# Fitting a nanobody to a Fis-like protein

A tyrosine projects from a helix of the target, a putative Fis-like DNA-binding protein from Pseudomonadota, and side chains from a nanobody's CDR3 loop gather around it. Nothing here is measured in a lab: the structures are predicted, and each effect is judged from the computed interface.

Target sequence: MNLATPDSERSRATRKERRQAPAPLSQLVRQALDDYFEQLDGAEPSDLYHLVMAQAEQPLLERVMRHTGGNQTRAAALLGISRATLRKKLALYNIE

Starting nanobody: EVQLVESGGGLVQAGGSLRLSCVASGIITDNNALAWYRQPPGNERDWVATIYGRLIRYADSVKGRFTVSRDNAKNTLYLQMNSLEPEDTATYYCWDFNRLIWGQGTLVTVSS

Structure prediction before any mutation:
Amino acid sequence: MNLATPDSERSRATRKERRQAPAPLSQLVRQALDDYFEQLDGAEPSDLYHLVMAQAEQPLLERVMRHTGGNQTRAAALLGISRATLRKKLALYNIE
Amino acid sequence: EVQLVESGGGLVQAGGSLRLSCVASGIITDNNALAWYRQPPGNERDWVATIYGRLIRYADSVKGRFTVSRDNAKNTLYLQMNSLEPEDTATYYCWDFNRLIWGQGTLVTVSS
Repeated sequence: MNLATPDSERSRATRKERRQAPAPLSQLVRQALDDYFEQLDGAEPSDLYHLVMAQAEQPLLERVMRHTGGNQTRAAALLGISRATLRKKLALYNIE
Repeated sequence: EVQLVESGGGLVQAGGSLRLSCVASGIITDNNALAWYRQPPGNERDWVATIYGRLIRYADSVKGRFTVSRDNAKNTLYLQMNSLEPEDTATYYCWDFNRLIWGQGTLVTVSS
């Protein structure tokens, strides 16, 4: 019986298949909420709208601000909101 | 594996105060949504308060009496409870929404 085990080549095809189908944003949100409700296990969910929206909104604003190099006028235009609204949201999340 | 450990519970007279702590064994930041829940004897866990960055929200039953805060340098979440009432008697749990983990709880008993 040969002590060598040359069987690592079959793994590569499986990894390639996983990279071809990134999850849509809506599916990521569904998965997170399914996990959340499961882990609450009978606890009463509360204030969920504000929490979920804040956790989505903060990274959205951070990435768009990075994309515009901190230019609030351009960031507001890209987001489709007024500059005044953007400033209020940036202050809420302490984003510079 | 991150764990949450609550402390500070005990027996207190109505009208009294307690401060609860929840220490995480891992790093918490403003990106961690942390909450307090409580489970009265024989009941389900009820939401008490949530903190996420500057967003702070309270259940109506505790507004004005309880204050949540956090110290990220110490990986600690706090609940200051004032003007305690017998109906505040419960096991208080810390919850990390992002890691989906519960602490083990600390018992608060408020006597009349």

Numbering runs sequentially along each chain and follows no antibody scheme. Every mutation is in the binder, and each variant is compared with the current lead, initially the starting nanobody.

That tyrosine is target Tyr36, touched by binder Trp95, Phe97 and Leu100. The binder's framework rests on the target loop from Ala43 to Asp47, while CDR2 reaches the following helix and the target's C-terminal end.

## The CDR loops along the target's helices

Binder Arg57 forms a salt bridge with target Asp47 and lies against His50, while binder Asn98 hydrogen-bonds to target Gln55. Is predicted binding gained or reduced with arginine 57 to tyrosine plus asparagine 98 to serine?

It is reduced, and the starting design stays. The variant cannot be placed reliably on the target, so its contacts are unknown. Tyrosine lacks the charge for a salt bridge and serine may be too short for the hydrogen bond, so either could be responsible.

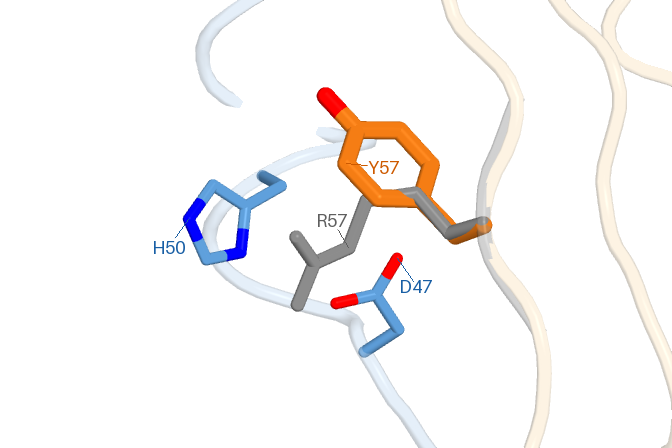
Arginine 57 to tyrosine is overlaid on the earlier pose, with the old side chain gray, the new one orange, and target Asp47 and His50 blue. Each close-up shows one of several predicted models, with close polar atoms joined by dashes; the description keeps to bonds found in a majority of the models.

Binder Ala33 rests on target Leu51, and binder Leu55 only grazes target His50 and Ala54. In which direction, if any, does modelled binding move with alanine 33 to serine and leucine 55 to asparagine?

It moves downward, and the pair is dropped. No dependable pose emerges. Both mutations turn nonpolar side chains polar, which may be costly beside the target's leucine and alanine.

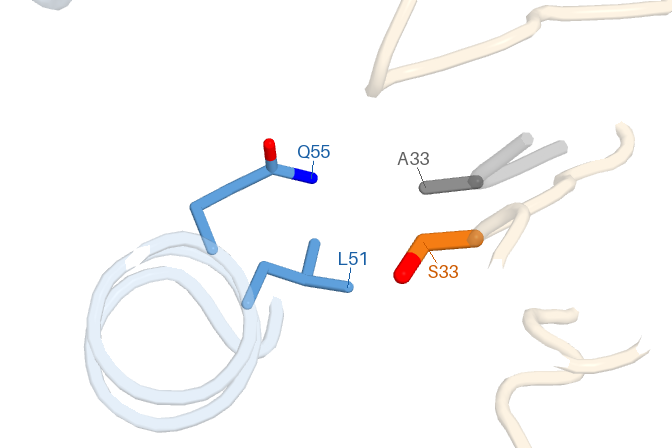
Alanine 33 to serine is shown with target Leu51 and Gln55.

Does arginine 57 to valine alone, replacing the partner of target Asp47 and His50, hurt or help predicted binding?

It hurts, and arginine stays. The binding position becomes uncertain, plausibly because short, neutral valine offers neither the reach nor the charge to engage the aspartate.

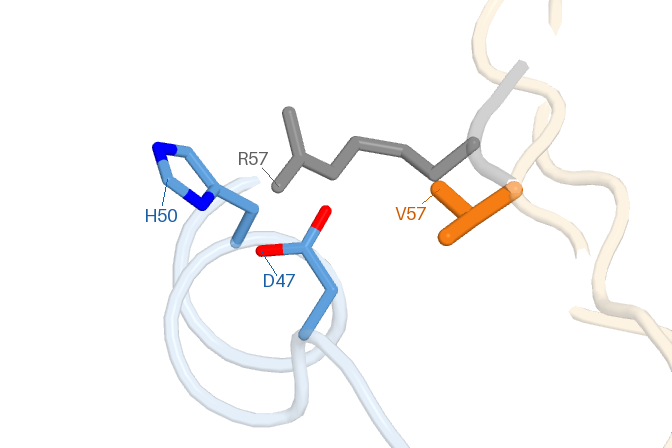
Arginine 57 to valine is shown with target Asp47 and His50.

Binder Tyr52 lies against target Ala54 and Gln55 and hydrogen-bonds to Gln58. How is computed binding affected by tyrosine 52 to isoleucine, together with arginine 57 to lysine opposite target Asp47 and His50?

It is affected negatively, so the current lead stands. There is no trustworthy pose to inspect. Keeping a positive charge at position 57 is not enough here, though the loss of the tyrosine could explain the decline by itself.

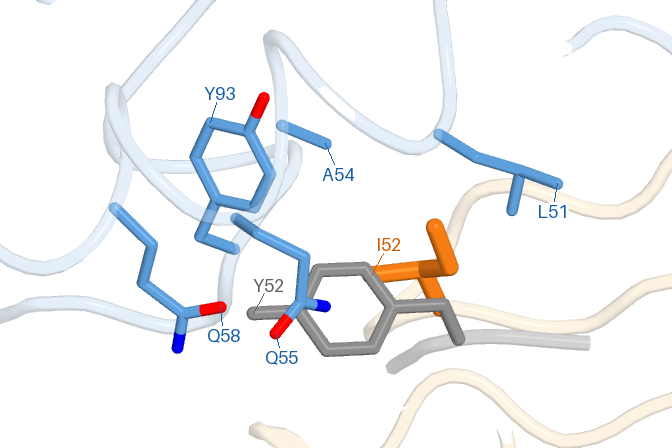
Tyrosine 52 to isoleucine appears among target Leu51, Ala54, Gln55, Gln58 and Tyr93.

In CDR3, binder Phe97 touches target Tyr36 and Leu51. Is predicted binding gained or reduced with phenylalanine 97 to threonine?

Neither: it is about the same, and phenylalanine is retained. Threonine reaches the same residues, which suggests that these contacts do not require an aromatic ring.

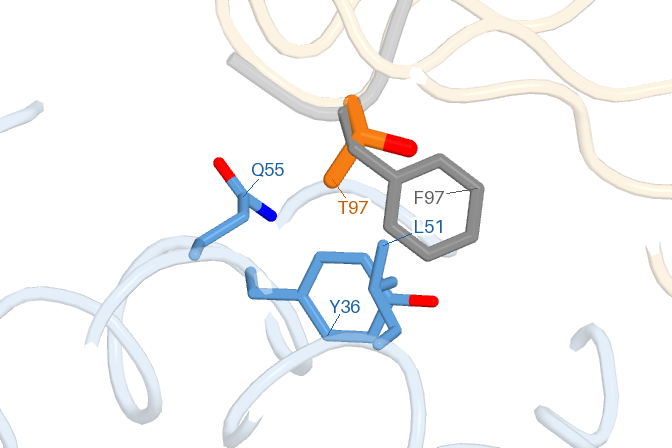
Phenylalanine 97 to threonine is shown with target Tyr36, Leu51 and Gln55.

## CDR2 and the target's C-terminal end

Binder Gly53 makes no consistent contact with the target. Which way, if at all, does modelled binding shift with glycine 53 to tryptophan?

It shifts sharply upward, and this variant becomes the current lead. Trp53 settles against target Gln58, Tyr93 and Asn94. Binder Tyr52 trades its hydrogen bond to target Gln58 for packing against Gln58 and Tyr93, and binder Arg54 gains a backbone-to-backbone hydrogen bond with target Leu92. The broad indole ring probably covers unused surface and steadies its neighbors.

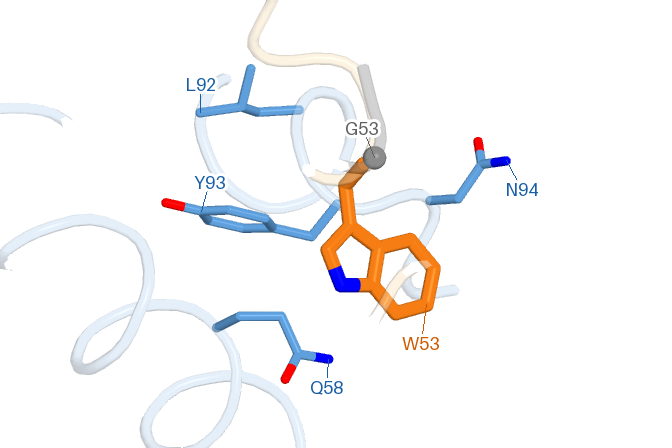
Glycine 53 to tryptophan is shown with target Gln58, Leu92, Tyr93 and Asn94.

With binder Trp53 now against target Gln58, Tyr93 and Asn94, does tryptophan 53 to proline hurt or help predicted binding?

It hurts greatly, and tryptophan stays. No reliable pose is found. Proline cannot cover the same surface, and its constrained backbone may also distort the loop.

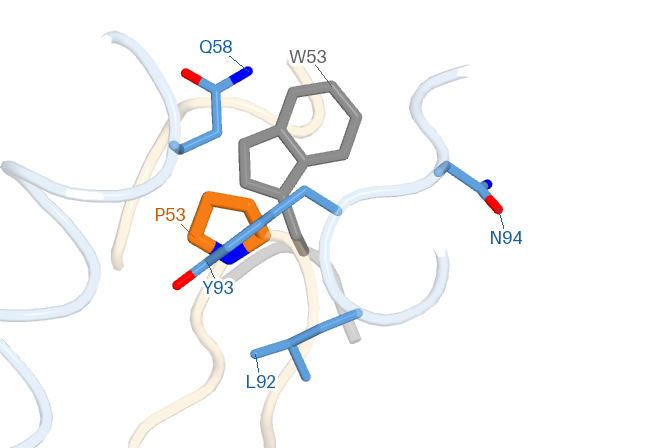
Tryptophan 53 to proline is overlaid on the earlier pose beside target Gln58, Leu92, Tyr93 and Asn94.

Binder Arg54 meets target Leu92 through packing and a backbone hydrogen bond, and also hydrogen-bonds to Asn94. Binder Arg57 still engages target Asp47 and His50. How is computed binding affected by arginine 54 to lysine plus arginine 57 to serine?

It suffers, and the pair is set aside. Lys54 keeps the packing and the bond to target Asn94 but lacks the backbone bond. Ser57 touches and hydrogen-bonds to target Asp47, giving up the salt bridge and the His50 contact. These losses seem to outweigh new packing between binder Thr50 and target Leu51.

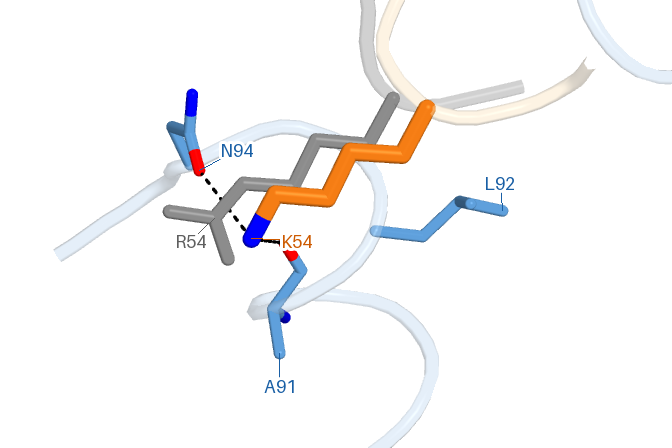
Arginine 54 to lysine is shown with target Ala91, Leu92 and Asn94.

## CDR3 and the patch around target Tyr36

In the current lead, binder Phe97 touches target Tyr36, Leu51 and Gln55, and binder Arg54 engages target Leu92 and Asn94. Is predicted binding gained or reduced with arginine 54 to lysine plus phenylalanine 97 to tryptophan?

It is gained, and both mutations join Trp53 in the current lead. Trp97 contacts target Tyr36 and Leu51 and extends to Leu40 and Leu48, while binder Lys54 preserves the arginine's interactions, including the backbone bond. Elsewhere, binder Arg57 adds a hydrogen bond to target His50, and binder Trp95 leaves target Tyr36. Fuller coverage of the leucine-rich patch is a likely explanation, but neither mutation is tested alone.

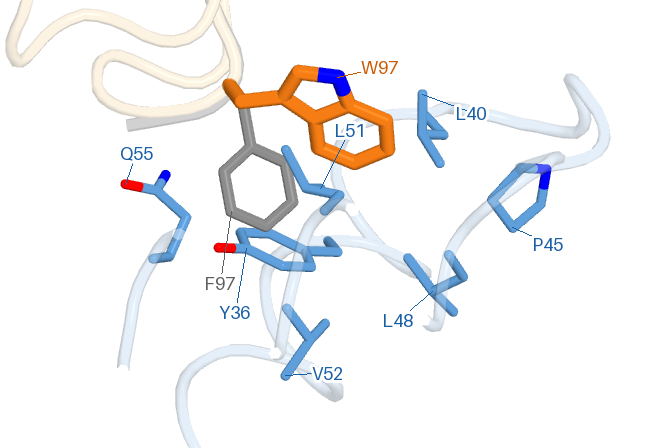
Phenylalanine 97 to tryptophan appears among target Tyr36, Leu40, Pro45, Leu48, Leu51, Val52 and Gln55.

Binder Trp95 rests on target Gln39 and Leu40, and binder Leu100 on target Asp35, Tyr36 and Gln39. In which direction, if any, do tryptophan 95 to tyrosine and leucine 100 to arginine move modelled binding?

It falls steeply, and neither is kept. Tyr95 touches target Tyr36 in place of Gln39 and Leu40. Arg100 forms a salt bridge with target Asp35 but leaves Tyr36. Binder Trp97 loses target Leu40, and binder Asn98 loses its bond to target Gln55, although binder Tyr37 gains a hydrogen bond to target Tyr36 and binder Lys54 packs against target Asn94. The new polar contacts apparently cannot repay the disturbed hydrophobic packing.

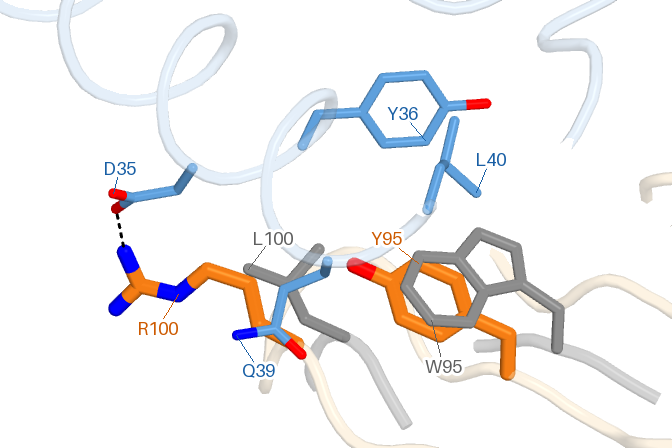
Leucine 100 to arginine and tryptophan 95 to tyrosine are shown with target Asp35, Tyr36, Gln39 and Leu40.

## Aromatic side chains in CDR2 and CDR3

Binder Trp53 still covers target Gln58, Tyr93 and Asn94. Does tryptophan 53 to glycine hurt or help predicted binding?

It hurts badly, and the reversal is discarded. Glycine makes no lasting contact, binder Tyr52 loses its packing with target Gln58 and Tyr93, and binder Lys54 loses its backbone bond to target Leu92. This supports the idea that tryptophan also positions its neighbors.

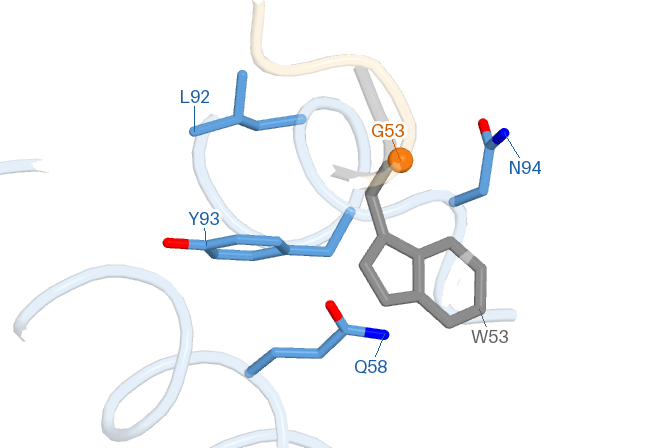
Tryptophan 53 to glycine is shown with target Gln58, Leu92, Tyr93 and Asn94.

Binder Tyr52 sits against target Ala54, Gln55, Gln58 and Tyr93, while binder Leu55 brushes target His50, Ala54 and Leu92. How is computed binding affected by tyrosine 52 to leucine with leucine 55 to methionine?

It is much weakened, so the current lead remains. Leu52 reaches only target Gln55, while Met55 packs against target His50 and Ala54. Binder Lys54 gains a hydrogen bond to the backbone of target Ala91, but binder Arg45 leaves target Ala43 and binder Arg57 loses its hydrogen bond to target His50. Losing the tyrosine's broad contact is a plausible cause, though methionine may contribute.

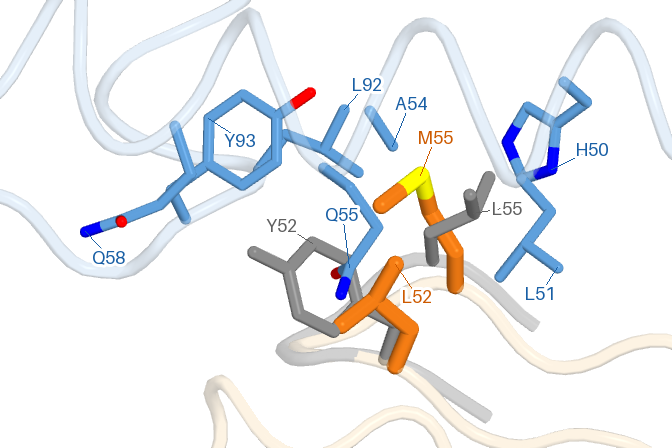
Tyrosine 52 to leucine and leucine 55 to methionine appear with target His50, Leu51, Ala54, Gln55, Gln58, Leu92 and Tyr93.

Binder Trp95 touches target Gln39 and Leu40, and binder Trp97 spans target Tyr36, Leu40, Leu48 and Leu51. Is predicted binding gained or reduced with tryptophan 95 to tyrosine plus tryptophan 97 to serine?

It is greatly reduced, and both tryptophans stay. The variant has no well-defined pose. Shrinking both side chains probably leaves the hydrophobic patch poorly covered. Since threonine is tolerated at 97 in the starting design and both variants containing Tyr95 fare badly, position 95 is suspect, but its role is not isolated.

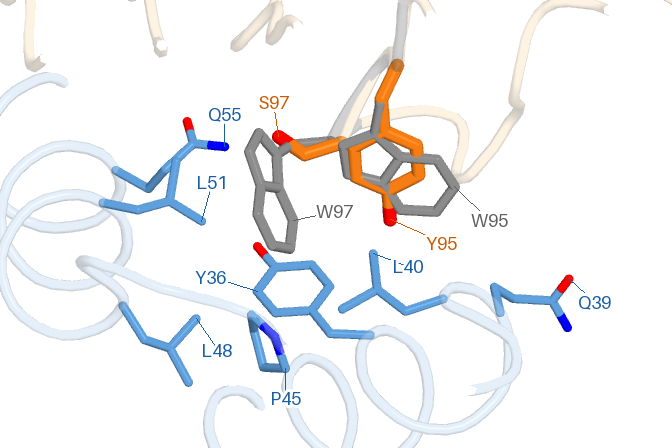
Tryptophan 97 to serine and tryptophan 95 to tyrosine are overlaid on the earlier pose with target Tyr36, Gln39, Leu40, Pro45, Leu48, Leu51 and Gln55.

## CDR2 and neighboring CDR1

Binder Leu55 only skims target His50, Ala54 and Leu92. Which way, if at all, does modelled binding go with leucine 55 to arginine?

It goes far downward, and leucine is kept. The leucine's faint contacts do not explain so large a loss, and the variant's placement is uncertain. A long, charged side chain may be hard to accommodate here.

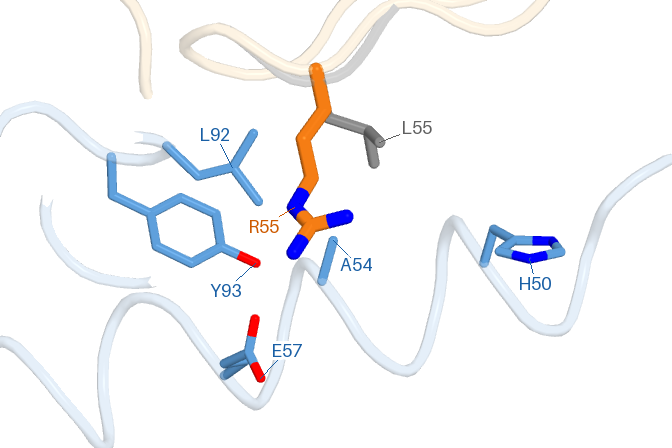
Leucine 55 to arginine is overlaid on the earlier pose near target His50, Ala54, Glu57, Leu92 and Tyr93.

Does tryptophan 53 to isoleucine, at the contact with target Gln58, Tyr93 and Asn94, hurt or help predicted binding?

It hurts, and the current lead is unchanged. Isoleucine touches the same residues, but binder Tyr52 loses target Tyr93 and binder Lys54 loses its backbone bond to target Leu92. A smaller hydrophobic side chain seems to do only part of the indole's job.

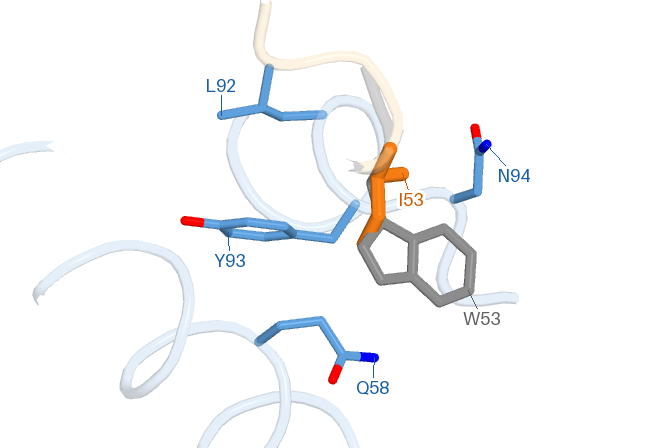
Tryptophan 53 to isoleucine is shown with target Gln58, Leu92, Tyr93 and Asn94.

How is computed binding affected by tyrosine 52 to arginine, which replaces the ring lying against target Ala54, Gln55, Gln58 and Tyr93?

The effect is strongly negative, and tyrosine stays. No convincing pose results. A flexible, charged chain is probably a poor substitute for a flat ring among these uncharged partners.

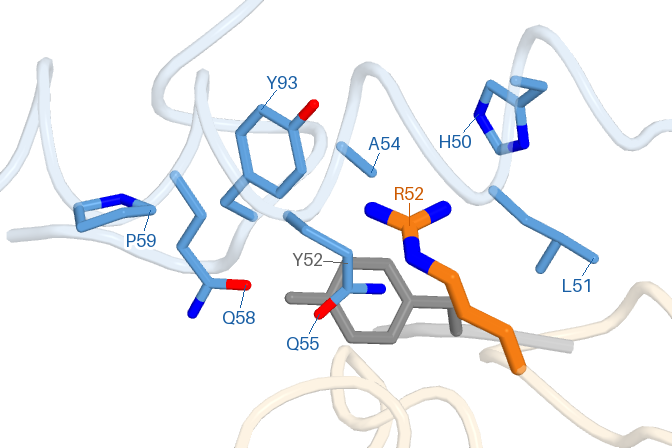
Tyrosine 52 to arginine appears among target His50, Leu51, Ala54, Gln55, Gln58, Pro59 and Tyr93.

In CDR1, binder Asn31 makes only glancing contact with target Gln55 and Gln58. Is predicted binding gained or reduced with asparagine 31 to serine?

Neither: it is essentially unchanged, and asparagine is retained. Serine just brushes target Gln55, suggesting that neither small polar side chain contributes much.

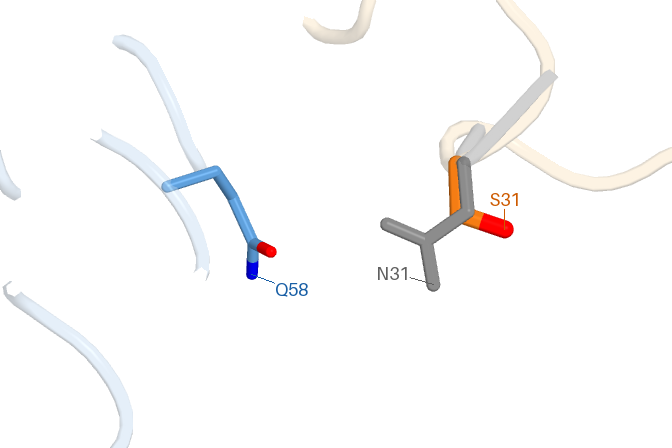
Asparagine 31 to serine is shown with target Gln58.

## The whole interface

The best design carries glycine 53 to tryptophan, arginine 54 to lysine and phenylalanine 97 to tryptophan. Its interface is modelled with confidence, and it is predicted to bind far better than the starting nanobody.

Final nanobody: EVQLVESGGGLVQAGGSLRLSCVASGIITDNNALAWYRQPPGNERDWVATIYWKLIRYADSVKGRFTVSRDNAKNTLYLQMNSLEPEDTATYYCWDWNRLIWGQGTLVTVSS

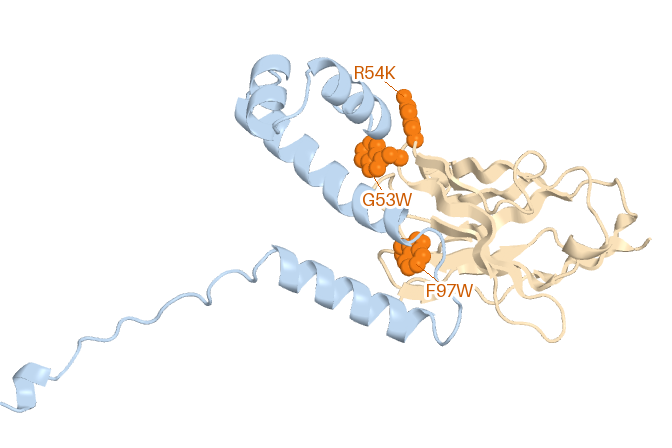
The final complex shows the target in pale blue and the binder in pale orange, with side chains that differ from the start as orange spheres.

In CDR2, the predictions favor adjacent aromatic rings: binder Tyr52 against target Ala54, Gln55, Gln58 and Tyr93, and binder Trp53 across target Gln58, Tyr93 and Asn94. Either lysine or arginine at binder position 54 can engage target Leu92 and Asn94. Arginine is preferred at 57, where its length and charge suit target Asp47 and His50.

In CDR3, they favor hydrophobic cover for target Tyr36 and the nearby leucines, supplied by binder Trp95, Trp97 and Leu100, although the support comes from paired mutations. Binder Asn98 adds a hydrogen bond to target Gln55. The framework's Tyr37, Arg45, Trp47 and Trp102 contact the target from Gln39 to Asp47, with no alternatives tested.

The predictions argue against shrinking binder Trp53, putting arginine at 52 or 55, removing the charge at 57, or trading CDR3's hydrophobic packing for polar contacts, even when a new salt bridge results.